# Designing a minibinder against a YbgC/FadM thioesterase

The target is a YbgC/FadM family acyl-CoA thioesterase from Actinomycetota.

Target sequence: MAPLRWTFRVRYHECDPQGIVFNAHYVTYFDMTVAEMMREAFPEGGYFGMIETHGVDFVVAELNVRFLASARYDDELELAAEITAVGTTSMQIKVTASRAGELLAEGALRYVWVDAKTWKKTPIPETVLAALEPFRGA

Starting binder: MRSRYFRVVEVDENTAIAVDEEGNVIGKATAERVGPDRYKLELTYDDGNLIVNIWAFFYDIDGFMILLLFQFLKR

The two are predicted to dock like this:
Amino acid sequence: MAPLRWTFRVRYHECDPQGIVFNAHYVTYFDMTVAEMMREAFPEGGYFGMIETHGVDFVVAELNVRFLASARYDDELELAAEITAVGTTSMQIKVTASRAGELLAEGALRYVWVDAKTWKKTPIPETVLAALEPFRGA
Amino acid sequence: MRSRYFRVVEVDENTAIAVDEEGNVIGKATAERVGPDRYKLELTYDDGNLIVNIWAFFYDIDGFMILLLFQFLKR
Repeated sequence: MAPLRWTFRVRYHECDPQGIVFNAHYVTYFDMTVAEMMREAFPEGGYFGMIETHGVDFVVAELNVRFLASARYDDELELAAEITAVGTTSMQIKVTASRAGELLAEGALRYVWVDAKTWKKTPIPETVLAALEPFRGA
Repeated sequence: MRSRYFRVVEVDENTAIAVDEEGNVIGKATAERVGPDRYKLELTYDDGNLIVNIWAFFYDIDGFMILLLFQFLKR
């Protein structure tokens, strides 16, 4: 179901004294959004269930972030994520954060898949690819 | 299962390190301004390296380095 969408309300501790979200927290928001995608893709335990069942994990190798406009305390943010590229051992996810239709930030995250025990780069299992297929963009 | 305790120390305006309880450096973040509104950050840690490219006006680079070290040292 691309894109994966979920909403989240900005909390006080994420903001400076003027009520503006520190830009670094968008990376956390992106990471939480990918975790929500894993929750939908792997109903038995989400991200950790994937690791346990399939013996694989993934790590961020590159992050590209563009900050376009500020979020404020108590804003409701719409986060959206879709898989934009899949390689043998790699995967790219685009994530956006918006408020009432206004794009605030966008990120492109490149992941490398690894064996969960050895941490060596490994091909993405076909069963994992199948579970993630609904989140691929057009 | 066991978390590691560490603290983040700013070495200068473009460098932060993560230091464990024994004084070992277990992670490092560096920042380089590569354009008028663009930064490249590099994080190094035990088994990994992360490149972050940031496009923004009015960027808080030290807060970003600190957050990324805490986020990516939990391996």

Nothing here was tested at the bench: all structures and effects on binding come from computation.

## The binder's helix and strand

What happens if the binder's helix takes Gly63→Arg?

Prediction: The variant is level with the starting design by the score, so the start remains the reference. Gly63 has no steady contact with the target, and the variant cannot be placed reliably enough to say what arginine touches.

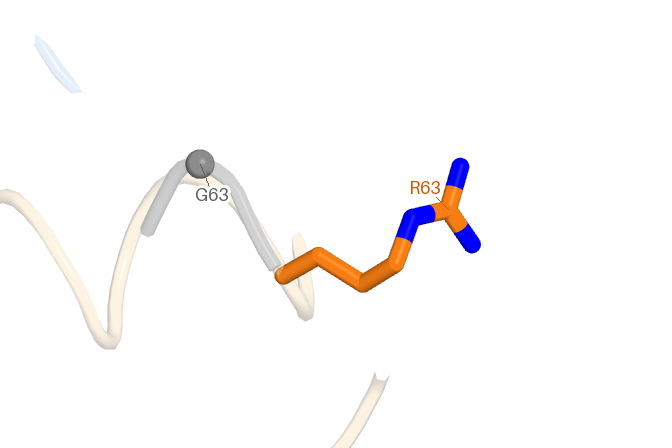
Gly63→Arg overlaid on the earlier pose, with the old residue gray and the new orange; target residues, blue in close-ups, are too distant to appear. Throughout, dashed lines are the polar contacts of just the one model drawn; only those that persist from model to model count as bonds in the text.

How does Val52→Phe fare in the binder's strand?

Prediction: It is expected to weaken binding and is dropped. Valine rests against the target's Leu63, whereas the phenylalanine variant has no trustworthy pose. A rigid ring may be too bulky here.

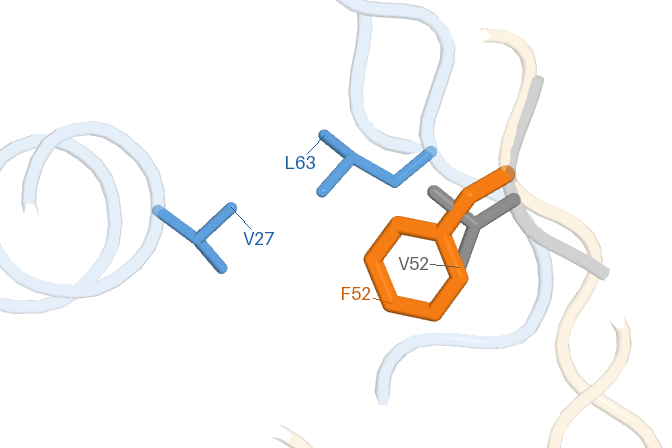
Val52→Phe with the target's Val27 and Leu63.

What about Trp55→Asp + Gly63→Arg + Gln71→Tyr?

Prediction: Superior by the score, this variant becomes the reference. Gln71 only grazed the target's Thr28 and Asp31; tyrosine lies against both and hydrogen-bonds to Asp31. Arg63 and Leu67 now reach the target's Phe22. Asp55 keeps fewer contacts than tryptophan but stays against the target's Arg66, whose charge may suit it. Arg63 alone made no difference, which points toward the other mutations or the combination.

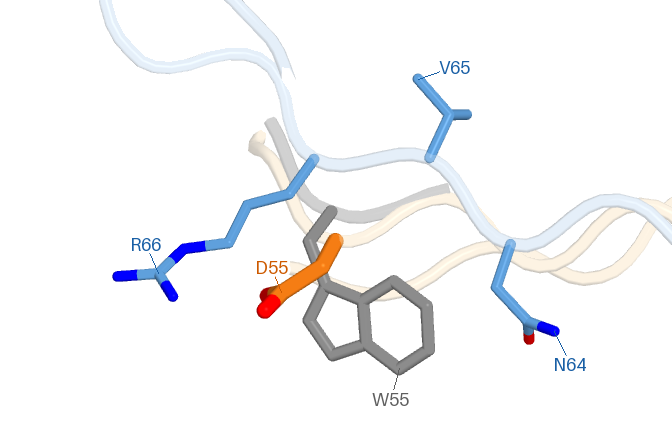
Trp55→Asp with the target's Asn64, Val65 and Arg66.

And Val52→Ile?

Prediction: This mutation is predicted to strengthen binding and joins the reference. Like valine, isoleucine meets the target's Leu63. Further along, the binder gains contacts with the target's Asn23 through Phe57 and Tyr59, and Phe57 takes over from Ala56 against the target's Phe67. Isoleucine probably fills the space better while keeping the branched shape that strands favor.

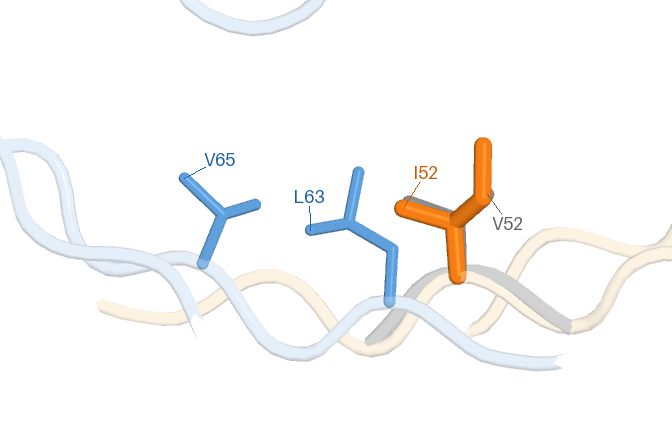
Val52→Ile with the target's Leu63 and Val65.

## The strand and its neighboring loops

What follows from Ile51→Thr + Phe57→Pro + Phe58→Val + Leu67→Ile?

Prediction: The score hardly moves, and the reference stands. Thr51 keeps the hydrogen bonds to the target's Ala61 and Leu63, which need only backbone atoms. Ile67 covers the target's Phe22, Ala24 and His25 as leucine did. The loop loses packing around the target's Asn23, suggesting that its two phenylalanines are dispensable.

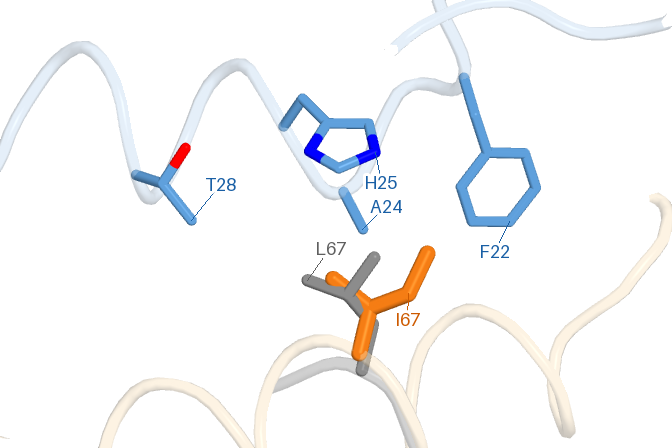
Leu67→Ile with the target's Phe22, Ala24, His25 and Thr28.

How does the binder respond to Asn49→Glu + Leu50→Ile + Phe57→Trp + Arg63→Lys?

Prediction: Modelled binding weakens greatly, and the variant is discarded. In the reference, Leu50 lies across the target's Val60, Ala61 and Glu62, Phe57 meets its Asn23 and Phe67, and Arg63 its Phe22. The variant has no dependable pose, so no single mutation can be blamed.

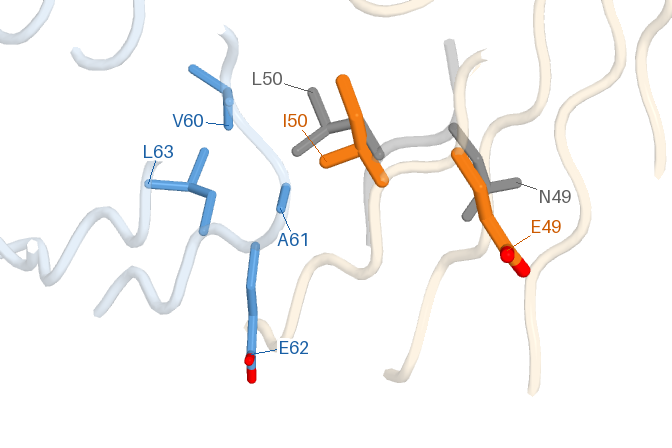
Leu50→Ile + Asn49→Glu with the target's Val60, Ala61, Glu62 and Leu63.

Does Leu50→Phe + Leu68→Val change anything?

Prediction: Binding is computed to stay about the same, and neither is kept. Phe50 extends leucine's footprint to the target's Leu63, while the shorter Val68 draws back from the target's Ala24 and Val27. Gain and loss may cancel.

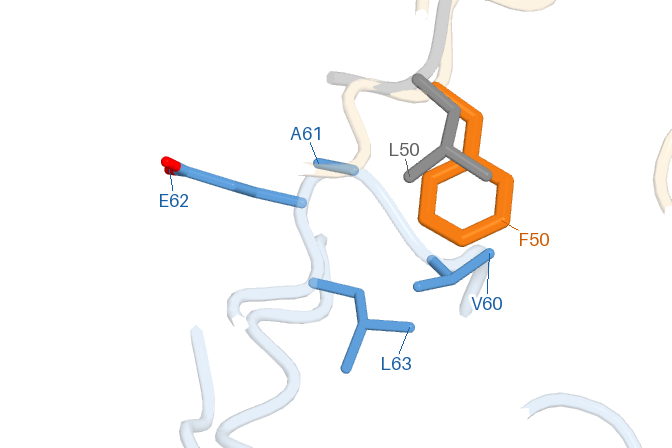
Leu50→Phe with the target's Val60, Ala61, Glu62 and Leu63.

Where does Asn49→Pro + Tyr59→Asp + Asp60→Asn + Leu68→Val lead?

Prediction: To a variant superior by the score, which becomes the reference. Asp59 gives up tyrosine's hydrogen bond to the target's Asp16 for one to the backbone of its Asn23; short polar side chains often make such bonds. Val68 retains the target's Val27 but loses Ala24, while Pro49 and Asn60 touch little or nothing. The binder's Asp47 also settles against the target's Trp119. The credit cannot be divided among the four.

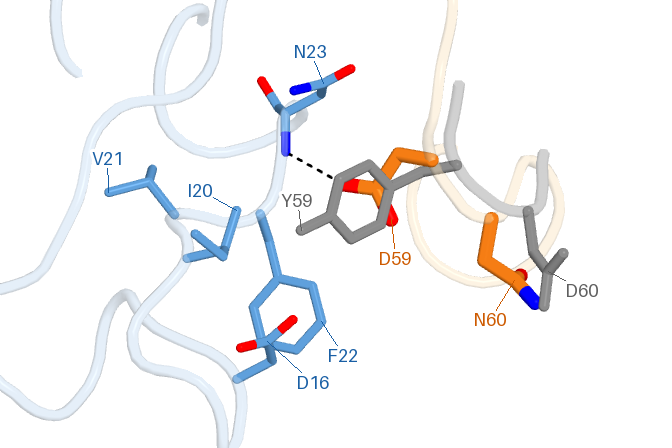
Tyr59→Asp + Asp60→Asn with the target's Asp16, Phe22 and Asn23.

What does Ala56→Gly do in the binder's loop?

Prediction: It ties with the reference and is set aside. Alanine only brushes the target's Arg66 and Phe67, and glycine still brushes Phe67, so the methyl group seems to matter little.

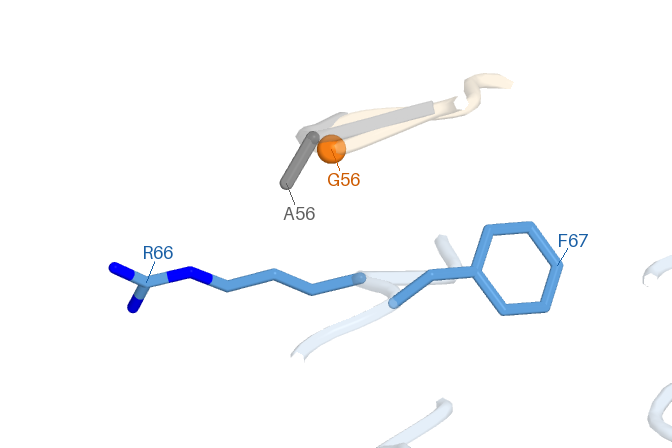
Ala56→Gly with the target's Arg66 and Phe67.

What of Asp47→Glu + Leu50→Phe + Phe58→Val + Leu67→Val?

Prediction: Together they are expected to strengthen binding, and all are carried forward. Phe50 again adds the target's Leu63, and the binder's Phe72 gains the target's Asp31. Glu47 stays against the target's Val59 and Trp119, and Val67 against its Ala24, while Val58 sheds most of phenylalanine's contacts. Phe50 and Val58 each appeared in neutral variants, so any benefit from them may depend on context.

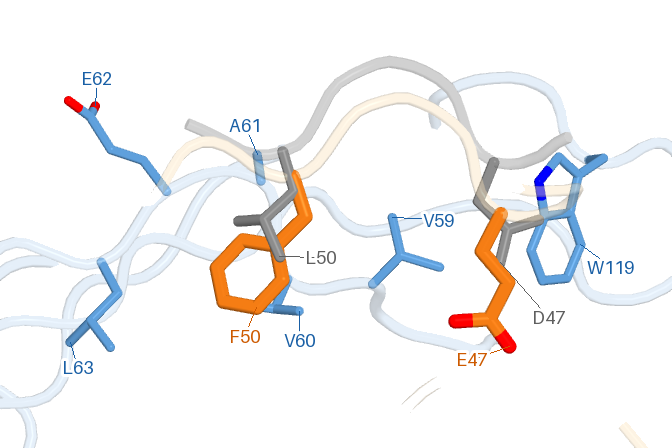
Leu50→Phe + Asp47→Glu with the target's Val59 through Leu63 and Trp119.

## The helix face and the loop near the target's Trp119

What comes of Ile52→Met + Phe57→Tyr + Arg63→Glu + Tyr71→Ile?

Prediction: The variant is far inferior by the score and is rejected. It cannot be positioned with confidence, leaving the cause uncertain. Still, methionine lacks the branching of Ile52, glutamate reverses the charge lying against the target's Phe22, and isoleucine cannot make Tyr71's hydrogen bond to the target's Asp31.

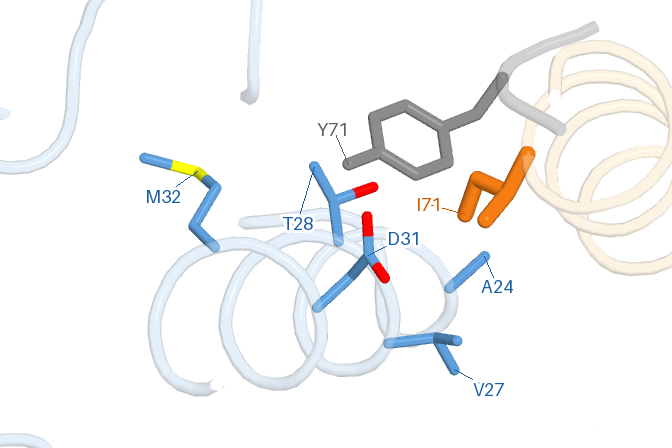
Tyr71→Ile with the target's Ala24, Val27, Thr28, Asp31 and Met32.

How does Glu13→Pro + Glu47→Arg compare?

Prediction: Stronger binding is predicted, and the pair enters the reference. Arg47 keeps glutamate's packing against the target's Val59 and Trp119, adding a salt bridge to the target's Asp57 and a hydrogen bond to the target's Tyr47. A positive charge plausibly suits this acidic neighbor. Position 13 makes no steady contact either way, though proline could act through the binder's fold.

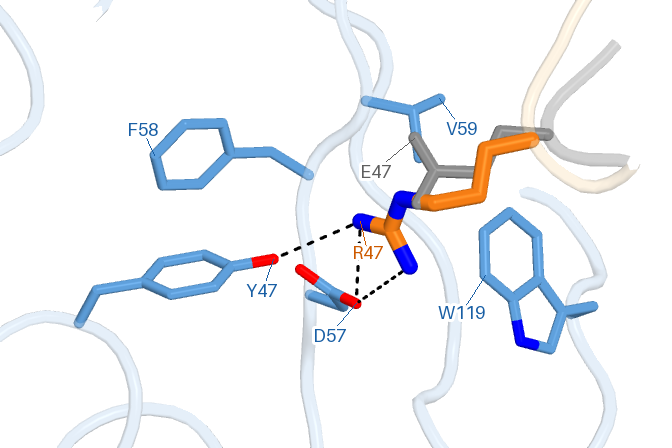
Glu47→Arg with the target's Tyr47, Asp57, Val59 and Trp119.

## The strand's ends and the outlying loops

What is the effect of Ser3→Tyr + Asp12→Ser + Ala56→Gly + Phe57→Pro?

Prediction: By the score this variant is superior, and it replaces the reference. Phe57 merely skimmed the target's Asn23, but with proline the backbone hydrogen-bonds to it. Gly56 eases off the target's Phe67 while the binder's Asp55 regains a backbone bond there; Arg47 loses its bond to the target's Tyr47. Positions 3 and 12 stay clear of the target. Gly56 and Pro57 appeared separately in neutral variants, so they may reshape the loop jointly.

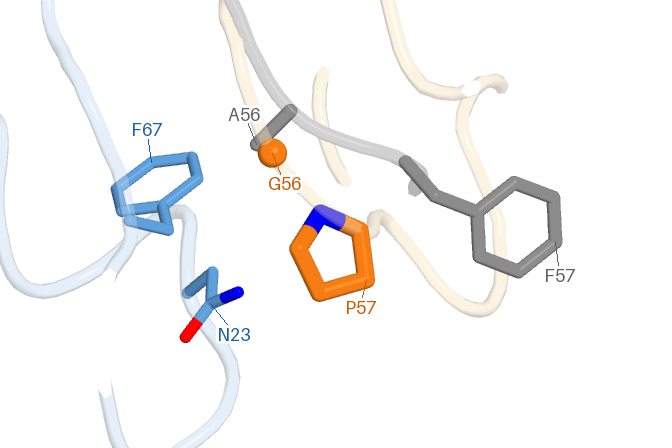
Phe57→Pro + Ala56→Gly with the target's Asn23 and Phe67.

What if the strand takes Ile54→Lys + Asp55→Leu?

Prediction: This is computed to weaken binding, so the reference holds. Both positions keep their partners, but Lys54 brings a charge to the target's nonpolar Val65 and Phe67, and Leu55 removes a complementary charge beside its Arg66. Either could be costly. The binder also loses Pro57's bond to the target's Asn23 and some packing through Val58 and Phe72.

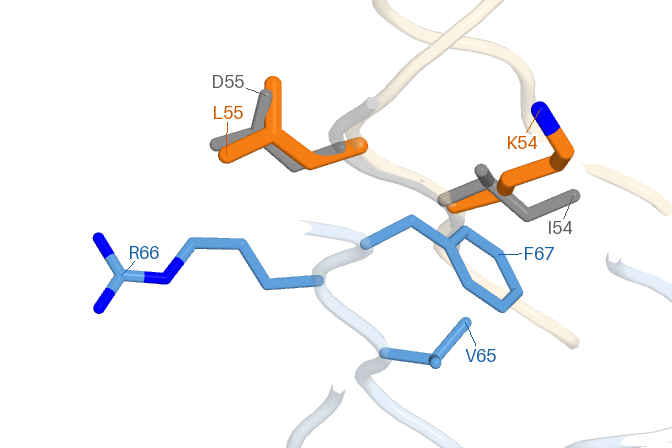
Asp55→Leu + Ile54→Lys with the target's Val65, Arg66 and Phe67.

Does Arg4→Lys + Pro49→Thr + Asp62→Gln matter?

Prediction: Expected binding is essentially unchanged, and the mutations are left behind. Positions 4 and 62 have no steady target contact, and Thr49, like proline, only grazes the target's Val60 and Ala61. Elsewhere, Arg47 recovers its bond to the target's Tyr47 as Val58 leaves the target's Phe67.

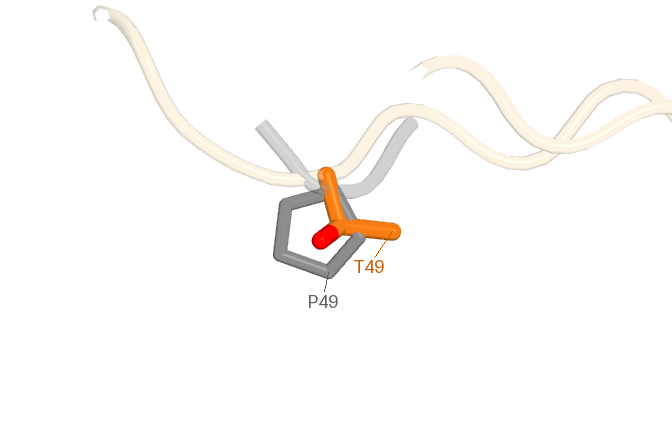
Pro49→Thr, with no target residue near enough to draw.

What happens with Asp46→Phe + Arg47→His + Pro57→Gln + Tyr71→Gln?

Prediction: It proves inferior by the score and is not adopted. Phe46 finds no steady partner, His47 still meets the target's Trp119, and Gln57 keeps the backbone bond to its Asn23. The clearest loss is in the helix: Gln71 lacks tyrosine's packing and hydrogen bond with the target's Asp31, and the binder's Phe72 and Arg75 leave that residue too. This suggests, without isolating it, a cost of removing Tyr71.

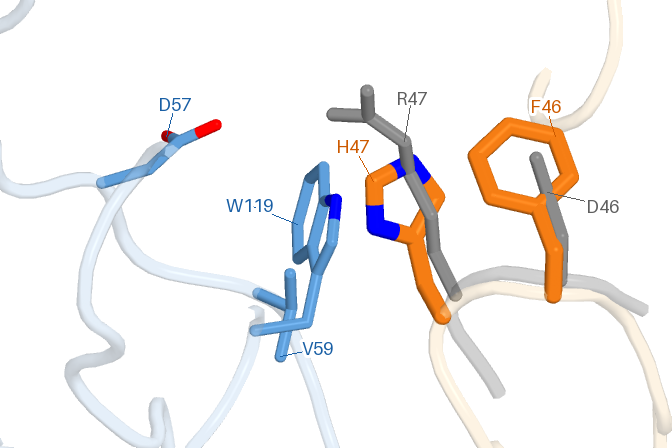
Arg47→His + Asp46→Phe with the target's Asp57, Val59 and Trp119.

## The whole interface

The best design overall is the reference established by Ser3→Tyr + Asp12→Ser + Ala56→Gly + Phe57→Pro. It is far superior to the start by the score, and its interface is predicted with confidence.

Final binder: MRYRYFRVVEVSPNTAIAVDEEGNVIGKATAERVGPDRYKLELTYDRGPFIINIDGPVDNIDRFMIVVLFYFLKR

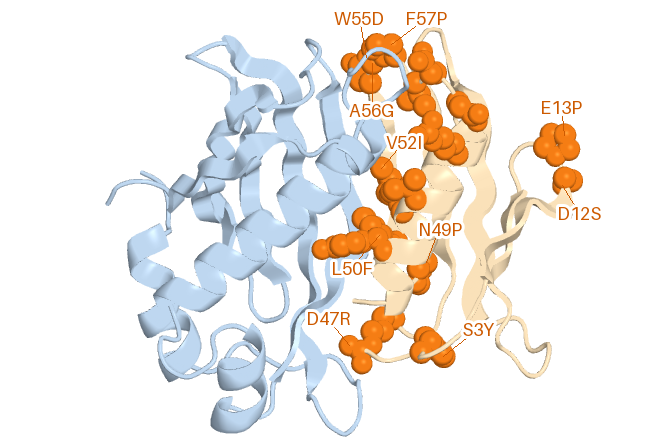
The final complex, with the target pale blue, the binder pale orange and side chains that differ from the start as orange spheres.

The predictions favor a binder strand whose positions 51, 53 and 55 pair through the backbone with the target's strand from Ala61 to Phe67. Its preferred side chains are nonpolar Phe50, Ile52 and Ile54 against the target's Val60, Leu63, Val65 and Phe67, Asn53 bonding to the target's Glu62 and Asn64, and Asp55 beside the target's Arg66.

On the binder's helix, they favor Arg63 against the target's Phe22, and nonpolar residues at 64, 67, 68 and 72 over the target's Phe22, Ala24 and Val27. Tyr71 hydrogen-bonds to the target's Asp31, and Arg75 forms a salt bridge with it. The loops favor a backbone bond from binder position 57 to the target's Asn23, and Arg47 against the target's Trp119, although its salt bridge does not persist. The binder's Asp59 ends up near the target's like-charged Asp16, a possible liability.

The predictions argue against phenylalanine at binder position 52 and, less certainly because these mutations came in groups, against a charge at 54, a nonpolar residue at 55, or giving up Arg63 or Tyr71.